The target is a DUF4258 domain-containing protein from Syntrophomonadaceae.

Target sequence: MDILQVIRKLAADGEYEVTSHCLTEMDKDSISLDQIENTILYGNISKRNPKQERYTFKWKTIMCCIEMVRDGNVFYMTVITAGRERR

Starting antibody Fv, with heavy (H:) and light (L:) chains each numbered sequentially and target residues left unprefixed: VH: QVQLVQSGAEVKKPGASVKVSCKASGYDINDDAINWVRQATGQGLEWMGGMYPADGETGYAQKFQGRVTMTTNTAISTAYMELSSLRSEDTAVYYCVRAIFRLTRRGSYWMLDPWGQGTLVTVSS VL: QSVLTQPPSASGTPGQRVTISCSGSSSNFGGLIISWYQQLPGTAPKLLIYSNKRRASGVPDRFSGSKSGTSASLAIGGLQSEDEADYYCAAADSSNPLGVVFGGGTRLTVL

In silico complex, binder last:
């Protein structure tokens, strides 16, 4: 299973964490957890940083960046930033 | 291993300033907040403030407003706390600590982990 | 201003179970998340319990936490001499941890 399939499965299953920084950003831009999930599920990758295991998704006006951590065969996903792209 | 290593002990005179450093290793300091907590001899833990290195947002305890500044240099993974206009009652061990907050679909969690080893700041005339 | 109240001391003998309370007012930290820290003499605090009841990695299962209303408890079963330390509860707002308060601490003596 490629990494994008893993990321999208974790998002669909609600198996992820959101940082306090990301929550602050989501509050400022009125972004819900459902919208984060939709951005990962239906959005396109606009940026990849494989060395840091970070992936940025965009869908409509919403962007979010996730970070993947691997421990053996288990993946952990954290949403580290989110926002609305207006410019 | 995630570690926070602090600068060494300092002796200051009243009215001076002190700047304590906290070097992080084992994680990206932009991921979580850094908090500063002090403890006078024989006393309890006192939260001074915290900072999110990713965007520079700070929150200071009211007692320290106007005297404390928390900053980072992310290029060297180091956080700083500067306390000015020092008084004898500022004599304490100063700790940095990573503050982790996560929201999940099942709830949220929060912890202070790990702690730096502490920096003794002595203010005497 | 601290609004988390802990007894200043607690004691027990080896093998006993000891409970340390942490009480707050409902108006201080709405949506509070409680964590517990152990401070051995001359050392930095160490995380024991987070999210009210979750043990940190490497913490023995004889340490447990609970929370009800605005009160929380740390329980230490099978008390050992190395458990002699200061114990602190701490609370944060569930939405923003930049507002942290500590309890006054409890000095546990193992007799």
């Amino acid at each position: 299973m490629d990494i994008l399939q893993v990321i999208r499965k974790l998002a669909a299953d609600g198996e992820y964490e959101v940082t306090s920084h990301c929550l602050t950003e989501m509050d400022k831009d009125s972004i819900s957890l459902d919208q984060i999930e939709n951005t990962i599920l239906y959005g396109n990758i606009s940026k990849r940083n494989p060395k840091q295991e970070r992936y940025t998704f965009k869908w409509k006006t919403i962007m979010c960046c996730i970070e993947m951590v691997r421990d053996g065969n288990v993946f952990y996903m954290t949403v580290i930033t989110a926002g609305r792209e207006r410019r | 291993q995630v570690q926070l290593v602090q600068s060494g002990a300092e002796v200051k005179k009243p009215g001076a300033s002190v700047k304590v450093s906290c070097k992080a290793s084992g994680y990206d300091i932009n991921d979580d907040a850094i908090n500063w907590v002090r403890q006078a001899t024989g006393q309890g833990l006192e939260w001074m403030g915290g900072m999110y290195p990713a965007d520079g947002e700070t929150g200071y305890a009211q007692k320290f407003q106007g005297r404390v500044t928390m900053t980072t240099n992310t290029a060297i993974s180091t956080a700083y706390m500067e306390l000015s206009s020092l008084r004898s009652e500022d004599t304490a061990v100063y700790y940095c600590v990573r503050a982790i907050f996560r929201l999940t679909r099942r709830g949220s969690y929060w912890m202070l982990d790990p702690w730096g080893q502490g920096t003794l700041v002595t203010v005497s005339s | 201003q601290s609004v988390l109240t802990q007894p200043p001391s607690a004691s027990g003998t080896p093998g006993q179970r000891v409970t340390i309370s942490c009480s707050g007012s409902s108006s201080n930290f709405g949506g509070l998340i409680i964590s517990w820290y152990q401070q051995l003499p001359g050392t930095a605090p160490k995380l024991l319990i987070y999210s009210n009841k979750r043990r940190a990695s490497g913490v023995p299962d004889r340490f447990s936490g609970s929370k009800s209303g605005t009160s929380a408890s740390l329980a230490i079963g099978g008390l050992q001499s190395e458990d002699e330390a200061d114990y602190y509860c701490a609370a944060a707002d569930s939405s923003n941890p930049l507002g942290v308060v500590f309890g006054g601490g409890t000095r546990l003596t193992v007799l």

All structures and binding outcomes here are predictions, with no experimental measurements behind them.

The first mutant, H:Tyr52Phe + H:Arg102Gly, is made from the starting design, the initial template. H:Tyr52 in CDR-H2 rests against Ser20, while H:Arg102 in CDR-H3 lies along Glu17 and Thr19 and forms a salt bridge with Glu17. Predicted affinity falls, and the template is kept. The mutant cannot be placed reliably on the target. Loss of the salt bridge is a plausible cause, although the missing tyrosine hydroxyl may contribute.

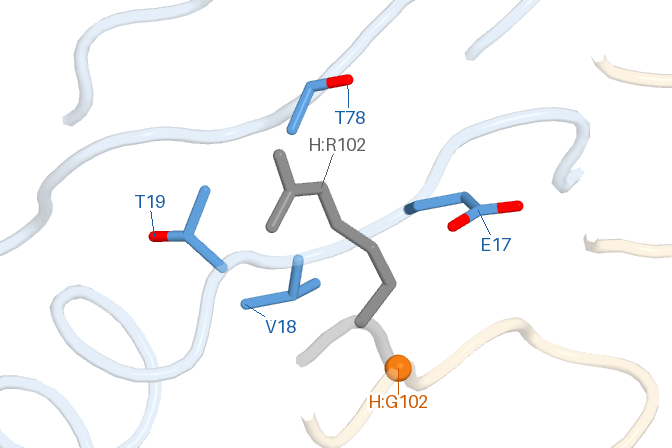
H:Arg102Gly near Glu17, Val18, Thr19 and Thr78, with the old side chain in gray, the new one in orange and target residues in blue. These views use one predicted model apiece and draw its polar contacts as dashes; some don't hold up in repeat predictions, and the text doesn't count them.

H:Phe101Asp replaces a CDR-H3 ring that contacts the helical residues Ser20 and Leu23, at a position whose backbone hydrogen-bonds to that of Ser20. The mutation is computed to be unfavorable and is dropped. The binding mode becomes uncertain, probably because a short, charged side chain cannot cover Leu23 as an aromatic ring does.

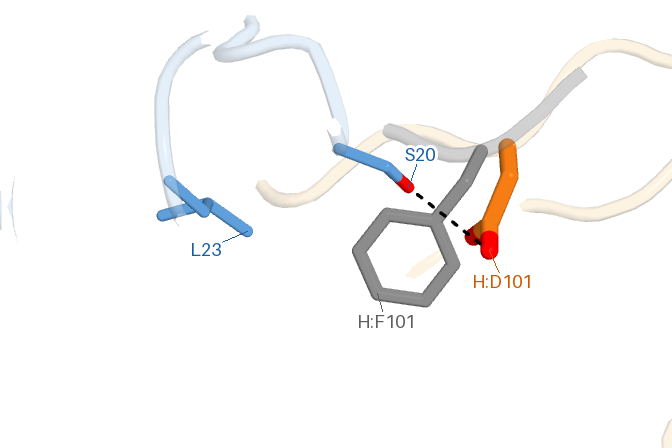
H:Phe101Asp beside Ser20 and Leu23.

H:Ser108Pro + H:Met111Ile alters two CDR-H3 residues that have no persistent contact with the target. The pair is predicted to stabilize the complex greatly, and this mutant becomes the template. Neither new residue engages the target, but the interface shifts. H:Arg105 gains contact with Tyr16, and in CDR-L2, L:Ser51 hydrogen-bonds to Glu17 and L:Arg54 meets Tyr76. Meanwhile H:Tyr52 loosens from Ser20, H:Ala54 leaves His21, and H:Phe101 loses its backbone hydrogen bond. A change in loop conformation may reseat the antibody toward its light chain, though neither mutation can be credited alone.

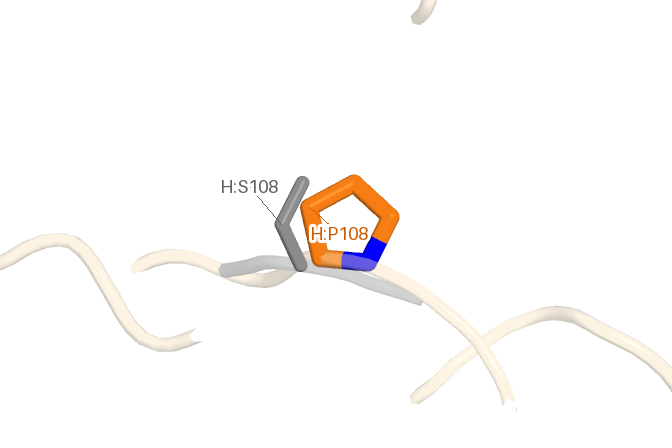
H:Ser108Pro, with no target residue near enough to be drawn.

In H:Tyr52Asn + H:Leu103Asp, the tyrosine being replaced now only grazes Ser20. The CDR-H3 leucine lies against Leu23 and makes a backbone hydrogen bond with the strand residue Val18. The combination is predicted to be neutral, so the template stays. H:Asn52 has no lasting contact and H:Arg105 loses Tyr16, but H:Asp103 keeps both interactions of the leucine. The main chain may therefore matter more at H:103 than a hydrophobic side chain does.

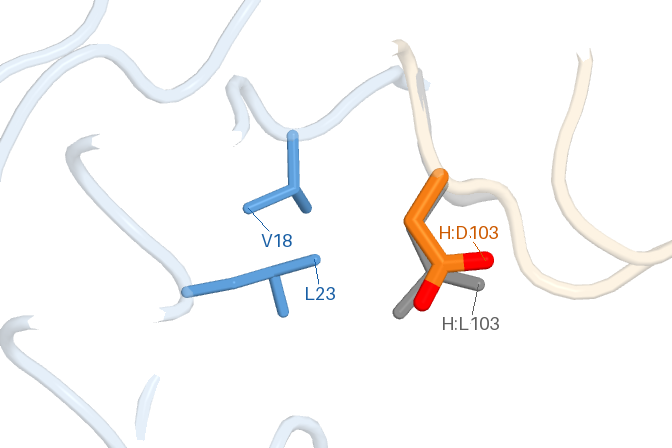
H:Leu103Asp beside Val18 and Leu23.

H:Phe101Tyr adds a hydroxyl to the ring that lies against Ser20 and Leu23. Predicted affinity rises, and the mutation is carried forward. The tyrosine retains Leu23 but no longer rests on Ser20. It presumably preserves aromatic cover of the leucine while offering a more polar edge to solvent, but no new hydrogen bond appears to explain the gain.

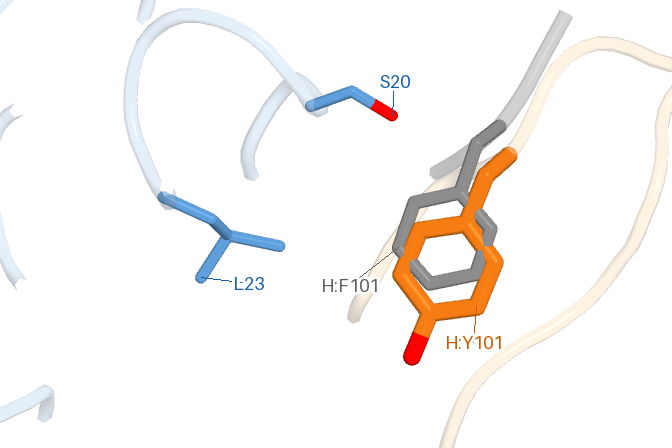
H:Phe101Tyr beside Ser20 and Leu23.

H:Arg105Val + H:Arg106Asn removes two positive charges from CDR-H3. H:Arg105 runs past Gly14, Tyr16 and Leu33 to form salt bridges with the helical residues Asp34 and Glu37, and H:Arg106 pairs with Glu15. This mutant is expected to reduce affinity and is not retained. The valine reaches only the loop residues Gly14 and Tyr16, and the asparagine has no stable partner. L:Arg54 gains contact with Glu17, which apparently does not make up for the lost charge pairing across this acidic surface.

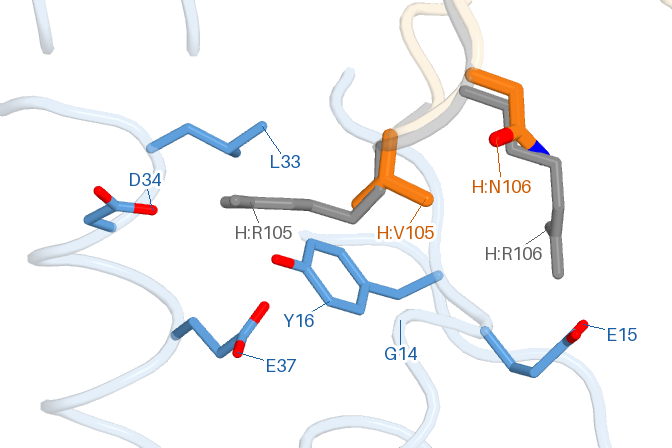
H:Arg105Val + H:Arg106Asn with Gly14, Glu15, Tyr16, Leu33, Asp34 and Glu37.

H:Arg102His + L:Arg55Tyr changes the arginine that engages Glu17 and Thr19, together with a CDR-L2 arginine that forms a salt bridge with Asp71. The pair is computed to be highly unfavorable, leaving the template in place. No dependable model of the complex emerges. Histidine is mostly uncharged at neutral pH and tyrosine is neutral, so the likely cause is a loss of charge pairing with the target's strands.

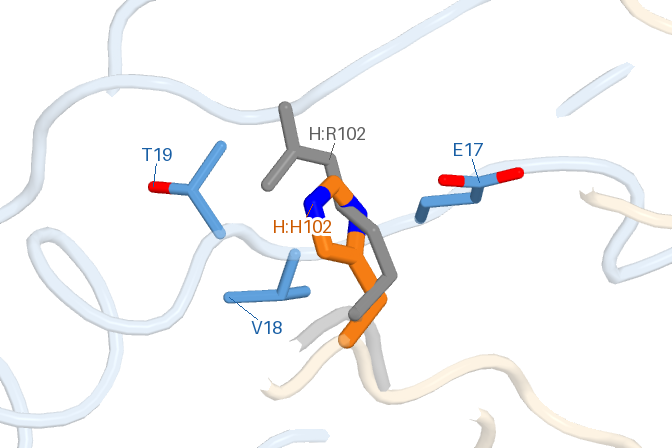
H:Arg102His near Glu17, Val18 and Thr19.

H:Thr104Ile acts on a CDR-H3 residue in only marginal contact with Tyr16 and Glu17. It is predicted to destabilize the complex severely and is discarded. The antibody's position on the target is no longer well defined. The threonine's light contacts do not explain so large an effect, although isoleucine may crowd the site or remove a hydroxyl that supports the loop.

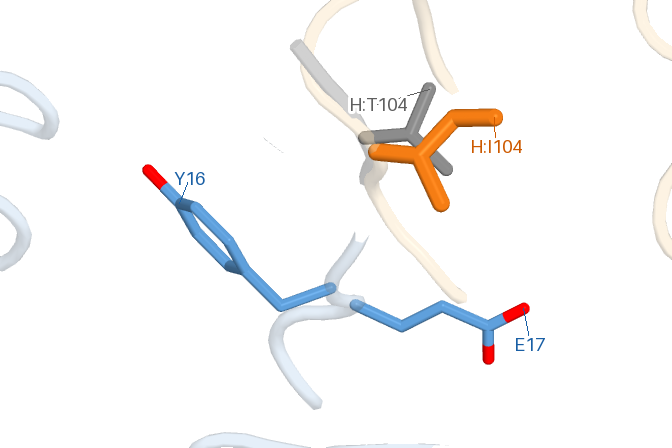
H:Thr104Ile beside Tyr16 and Glu17.

H:Arg102Lys + L:Arg55Lys conserves the charge of the arginines paired with Glu17 and Asp71, respectively. Predicted affinity falls sharply, and both arginines are kept. H:Lys102 maintains the Glu17 salt bridge but loses Thr19, while L:Lys55 only brushes Asp71. Positive charge alone seems insufficient at one or both sites, where the longer reach and broad guanidinium group of arginine probably help.

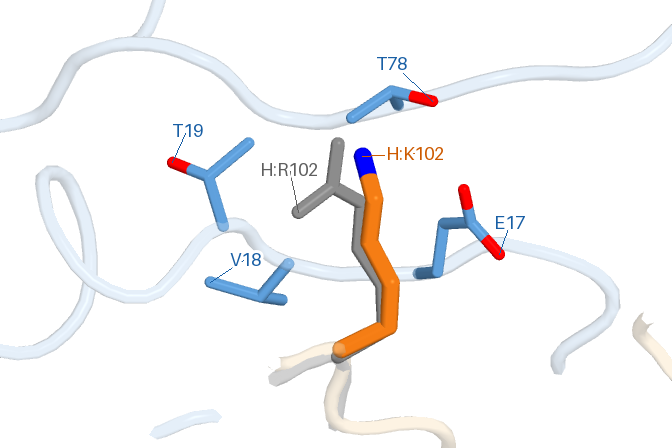
H:Arg102Lys near Glu17, Val18, Thr19 and Thr78.

H:Tyr109Leu + L:Arg54Ser replaces a CDR-H3 tyrosine that lies against Glu17 and hydrogen-bonds to it, and the arginine that contacts Tyr76. The mutant is predicted to be strongly deleterious and is set aside. H:Leu109 cannot form the hydrogen bond and scarcely reaches Glu17. L:Ser54 still contacts Tyr76, and L:Arg55 gains a backbone hydrogen bond with that residue. Weaker engagement of Glu17 is the most visible loss, but removing a positive charge at L:54 may also matter.

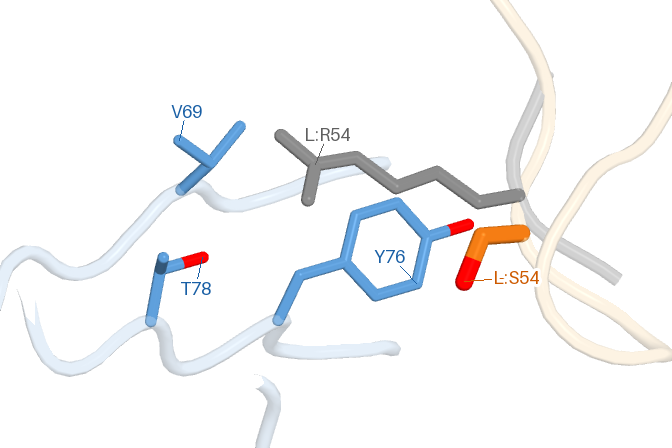
L:Arg54Ser near Val69, Tyr76 and Thr78.

L:Asn96Val changes a CDR-L3 residue with no regular target contact. The mutation is predicted to be neutral and is not adopted. Valine likewise stays clear of the target, consistent with a position outside the binding site.

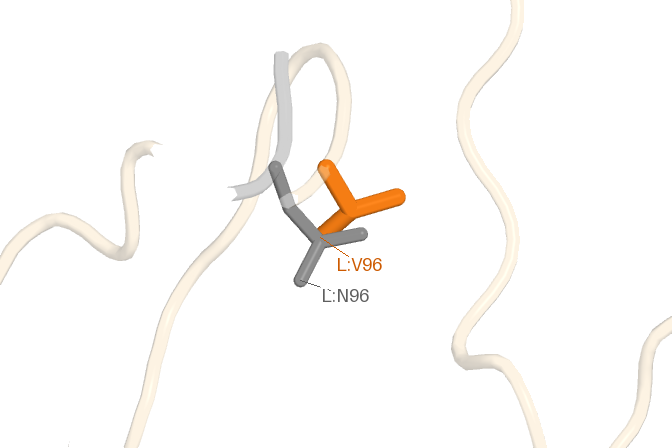
L:Asn96Val, with no target residue within drawing range.

H:Tyr101Met + H:Arg105His exchanges the ring on Leu23 and the arginine that spans Gly14, Tyr16 and Leu33 to reach Asp34 and Glu37. A large reduction in affinity is expected, so the template is unchanged. Methionine contacts Ser20 and Leu23. Histidine keeps the packing contacts and hydrogen-bonds to Tyr16 and Glu37, but forms no salt bridge. These hydrogen bonds appear to be a poor substitute for charge pairing, and losing the aromatic ring at H:101 may add to the cost.

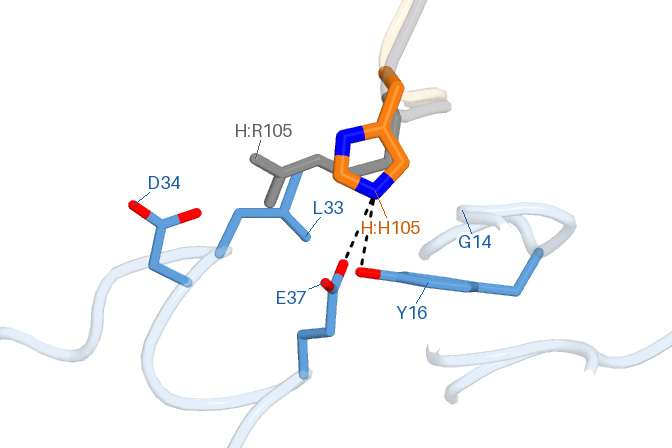
H:Arg105His with Gly14, Tyr16, Leu33, Asp34 and Glu37.

H:Leu103Ile + L:Arg54His alters the leucine that contacts Leu23 and the Val18 backbone, along with the arginine against Tyr76. This combination is computed to be very unfavorable and is not carried forward. Both new residues preserve those interactions, and L:Arg55 adds a backbone hydrogen bond with Tyr76, so the contacts do not account for the result. Branching close to the backbone at H:103 and loss of charge at L:54 are both possible causes.

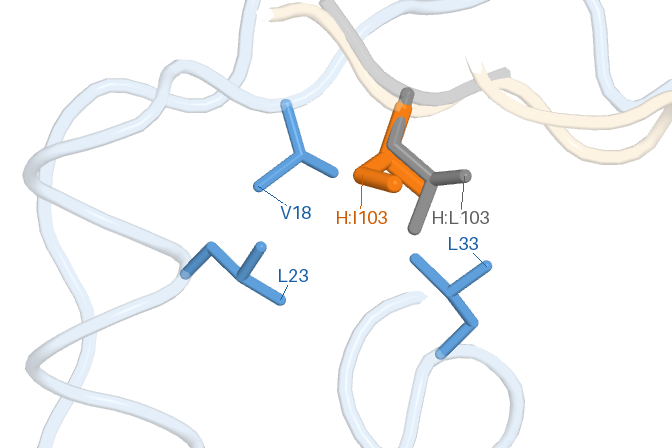
H:Leu103Ile near Val18, Leu23 and Leu33.

L:Lys53Leu replaces a CDR-L2 lysine that just reaches Tyr76. It is predicted to destabilize the complex, and the lysine stays. Leucine actually makes fuller contact with Tyr76. That added packing may be worth less than a positive charge near an acidic target surface.

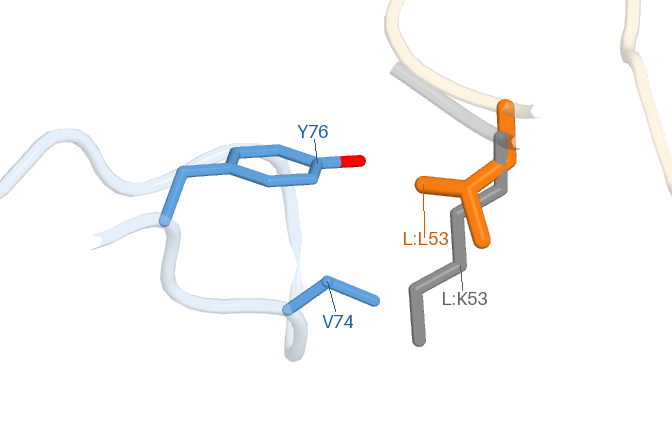
L:Lys53Leu beside Val74 and Tyr76.

H:Leu103Ile + L:Ser51Gly combines a change at the residue facing Val18 and Leu23 with removal of the serine that hydrogen-bonds to Glu17. Predicted affinity drops, and the template is retained. Isoleucine again keeps the leucine's contacts, whereas glycine loses the hydrogen bond. Nearby, L:Lys53 gains a salt bridge with Glu15, and L:Arg54 contacts Glu17 and hydrogen-bonds to the Met77 backbone. These gains apparently fail to offset the missing hydroxyl, the isoleucine, or both.

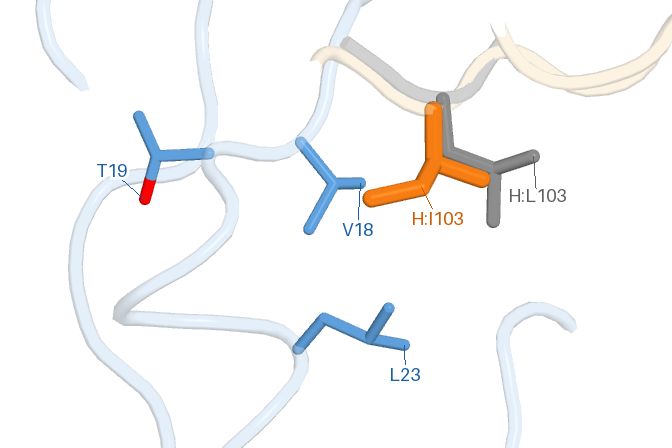
H:Leu103Ile near Val18, Thr19 and Leu23.

H:Pro108Gly + L:Gly31Asn changes residues in CDR-H3 and CDR-L1, neither of which has sustained contact with the target. The pair is expected to enhance affinity, and the mutant becomes the template. Both new residues also remain off the target, so the contacts offer no explanation. An indirect effect on loop shape is possible, and the result suggests that the rigidity of proline is not required at H:108.

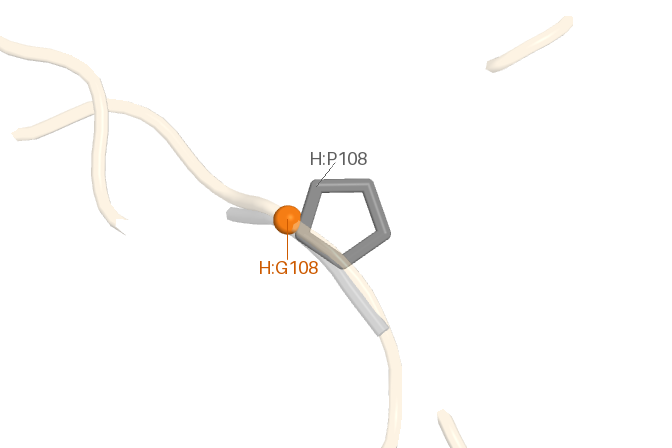
H:Pro108Gly, with no target residue close enough to show.

H:Tyr101Phe + L:Ser51Asp removes the hydroxyl from the ring on Leu23 and replaces the serine bonded to Glu17. The mutant is predicted to be deleterious and is dropped. Phenylalanine still contacts Leu23, but L:Asp51 places a negative charge next to Glu17. H:Tyr109 loses its packing against that glutamate, while L:Arg54 gains a salt bridge to it. Repulsion probably disturbs the arrangement around Glu17, and the reversion at H:101 may also give up the earlier predicted gain.

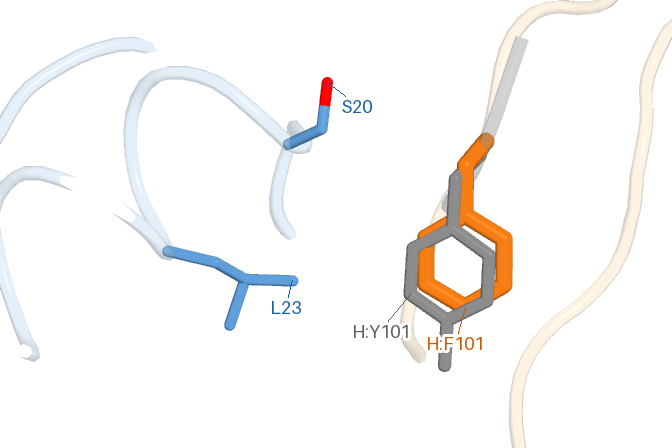
H:Tyr101Phe beside Ser20 and Leu23.

The best design overall carries H:Phe101Tyr + H:Ser108Gly + H:Met111Ile + L:Gly31Asn. Its interface is modelled with confidence, and its predicted affinity is far above that of the starting design.

Final sequence: VH: QVQLVQSGAEVKKPGASVKVSCKASGYDINDDAINWVRQATGQGLEWMGGMYPADGETGYAQKFQGRVTMTTNTAISTAYMELSSLRSEDTAVYYCVRAIYRLTRRGGYWILDPWGQGTLVTVSS VL: QSVLTQPPSASGTPGQRVTISCSGSSSNFGNLIISWYQQLPGTAPKLLIYSNKRRASGVPDRFSGSKSGTSASLAIGGLQSEDEADYYCAAADSSNPLGVVFGGGTRLTVL

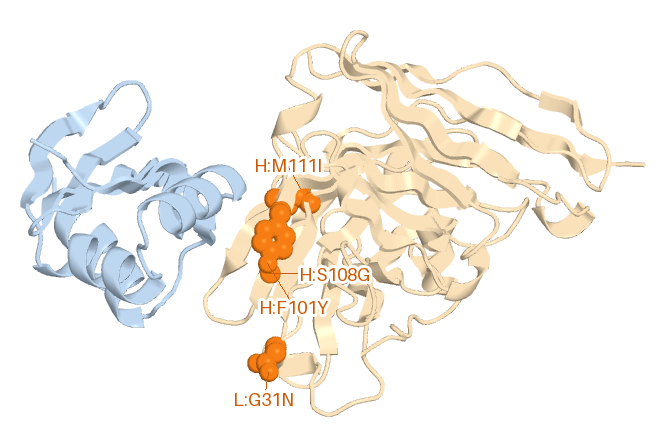
The whole final complex, with the target in pale blue, the antibody in pale orange and side chains that differ from the start as orange spheres.

The predictions favor a binder that meets this acidic surface with arginines and hydrogen-bond donors from CDR-H3 and CDR-L2. Glu17 is central, taking a salt bridge from H:Arg102 and hydrogen bonds from H:Tyr109 and L:Ser51. H:Arg105 supplies the length to cross Gly14, Tyr16 and Leu33 and the charge to pair with Asp34 and Glu37. L:Arg55 pairs with Asp71, and L:Arg54 lies against Tyr76. Most of these positions are changed only in double mutants, so their individual contributions remain inferred.

Leu23 is best covered by an aromatic ring at H:101, preferably tyrosine. H:103 provides a backbone hydrogen bond to Val18 and appears to tolerate aspartate in place of leucine, whereas both mutants containing isoleucine there lose predicted affinity. H:104 favors the small, polar threonine over isoleucine, and L:53 favors lysine over leucine.

The predictions argue against aspartate at H:101 or at L:51 beside Glu17, and against replacing the interface arginines, even with lysine at H:102 and L:55 together. Apart from the tyrosine at H:101, the computed gains come from paired mutations at H:108, H:111 and L:31, none of which contacts the target. The favored approach is thus to preserve the charged contacts and vary the loop residues around them.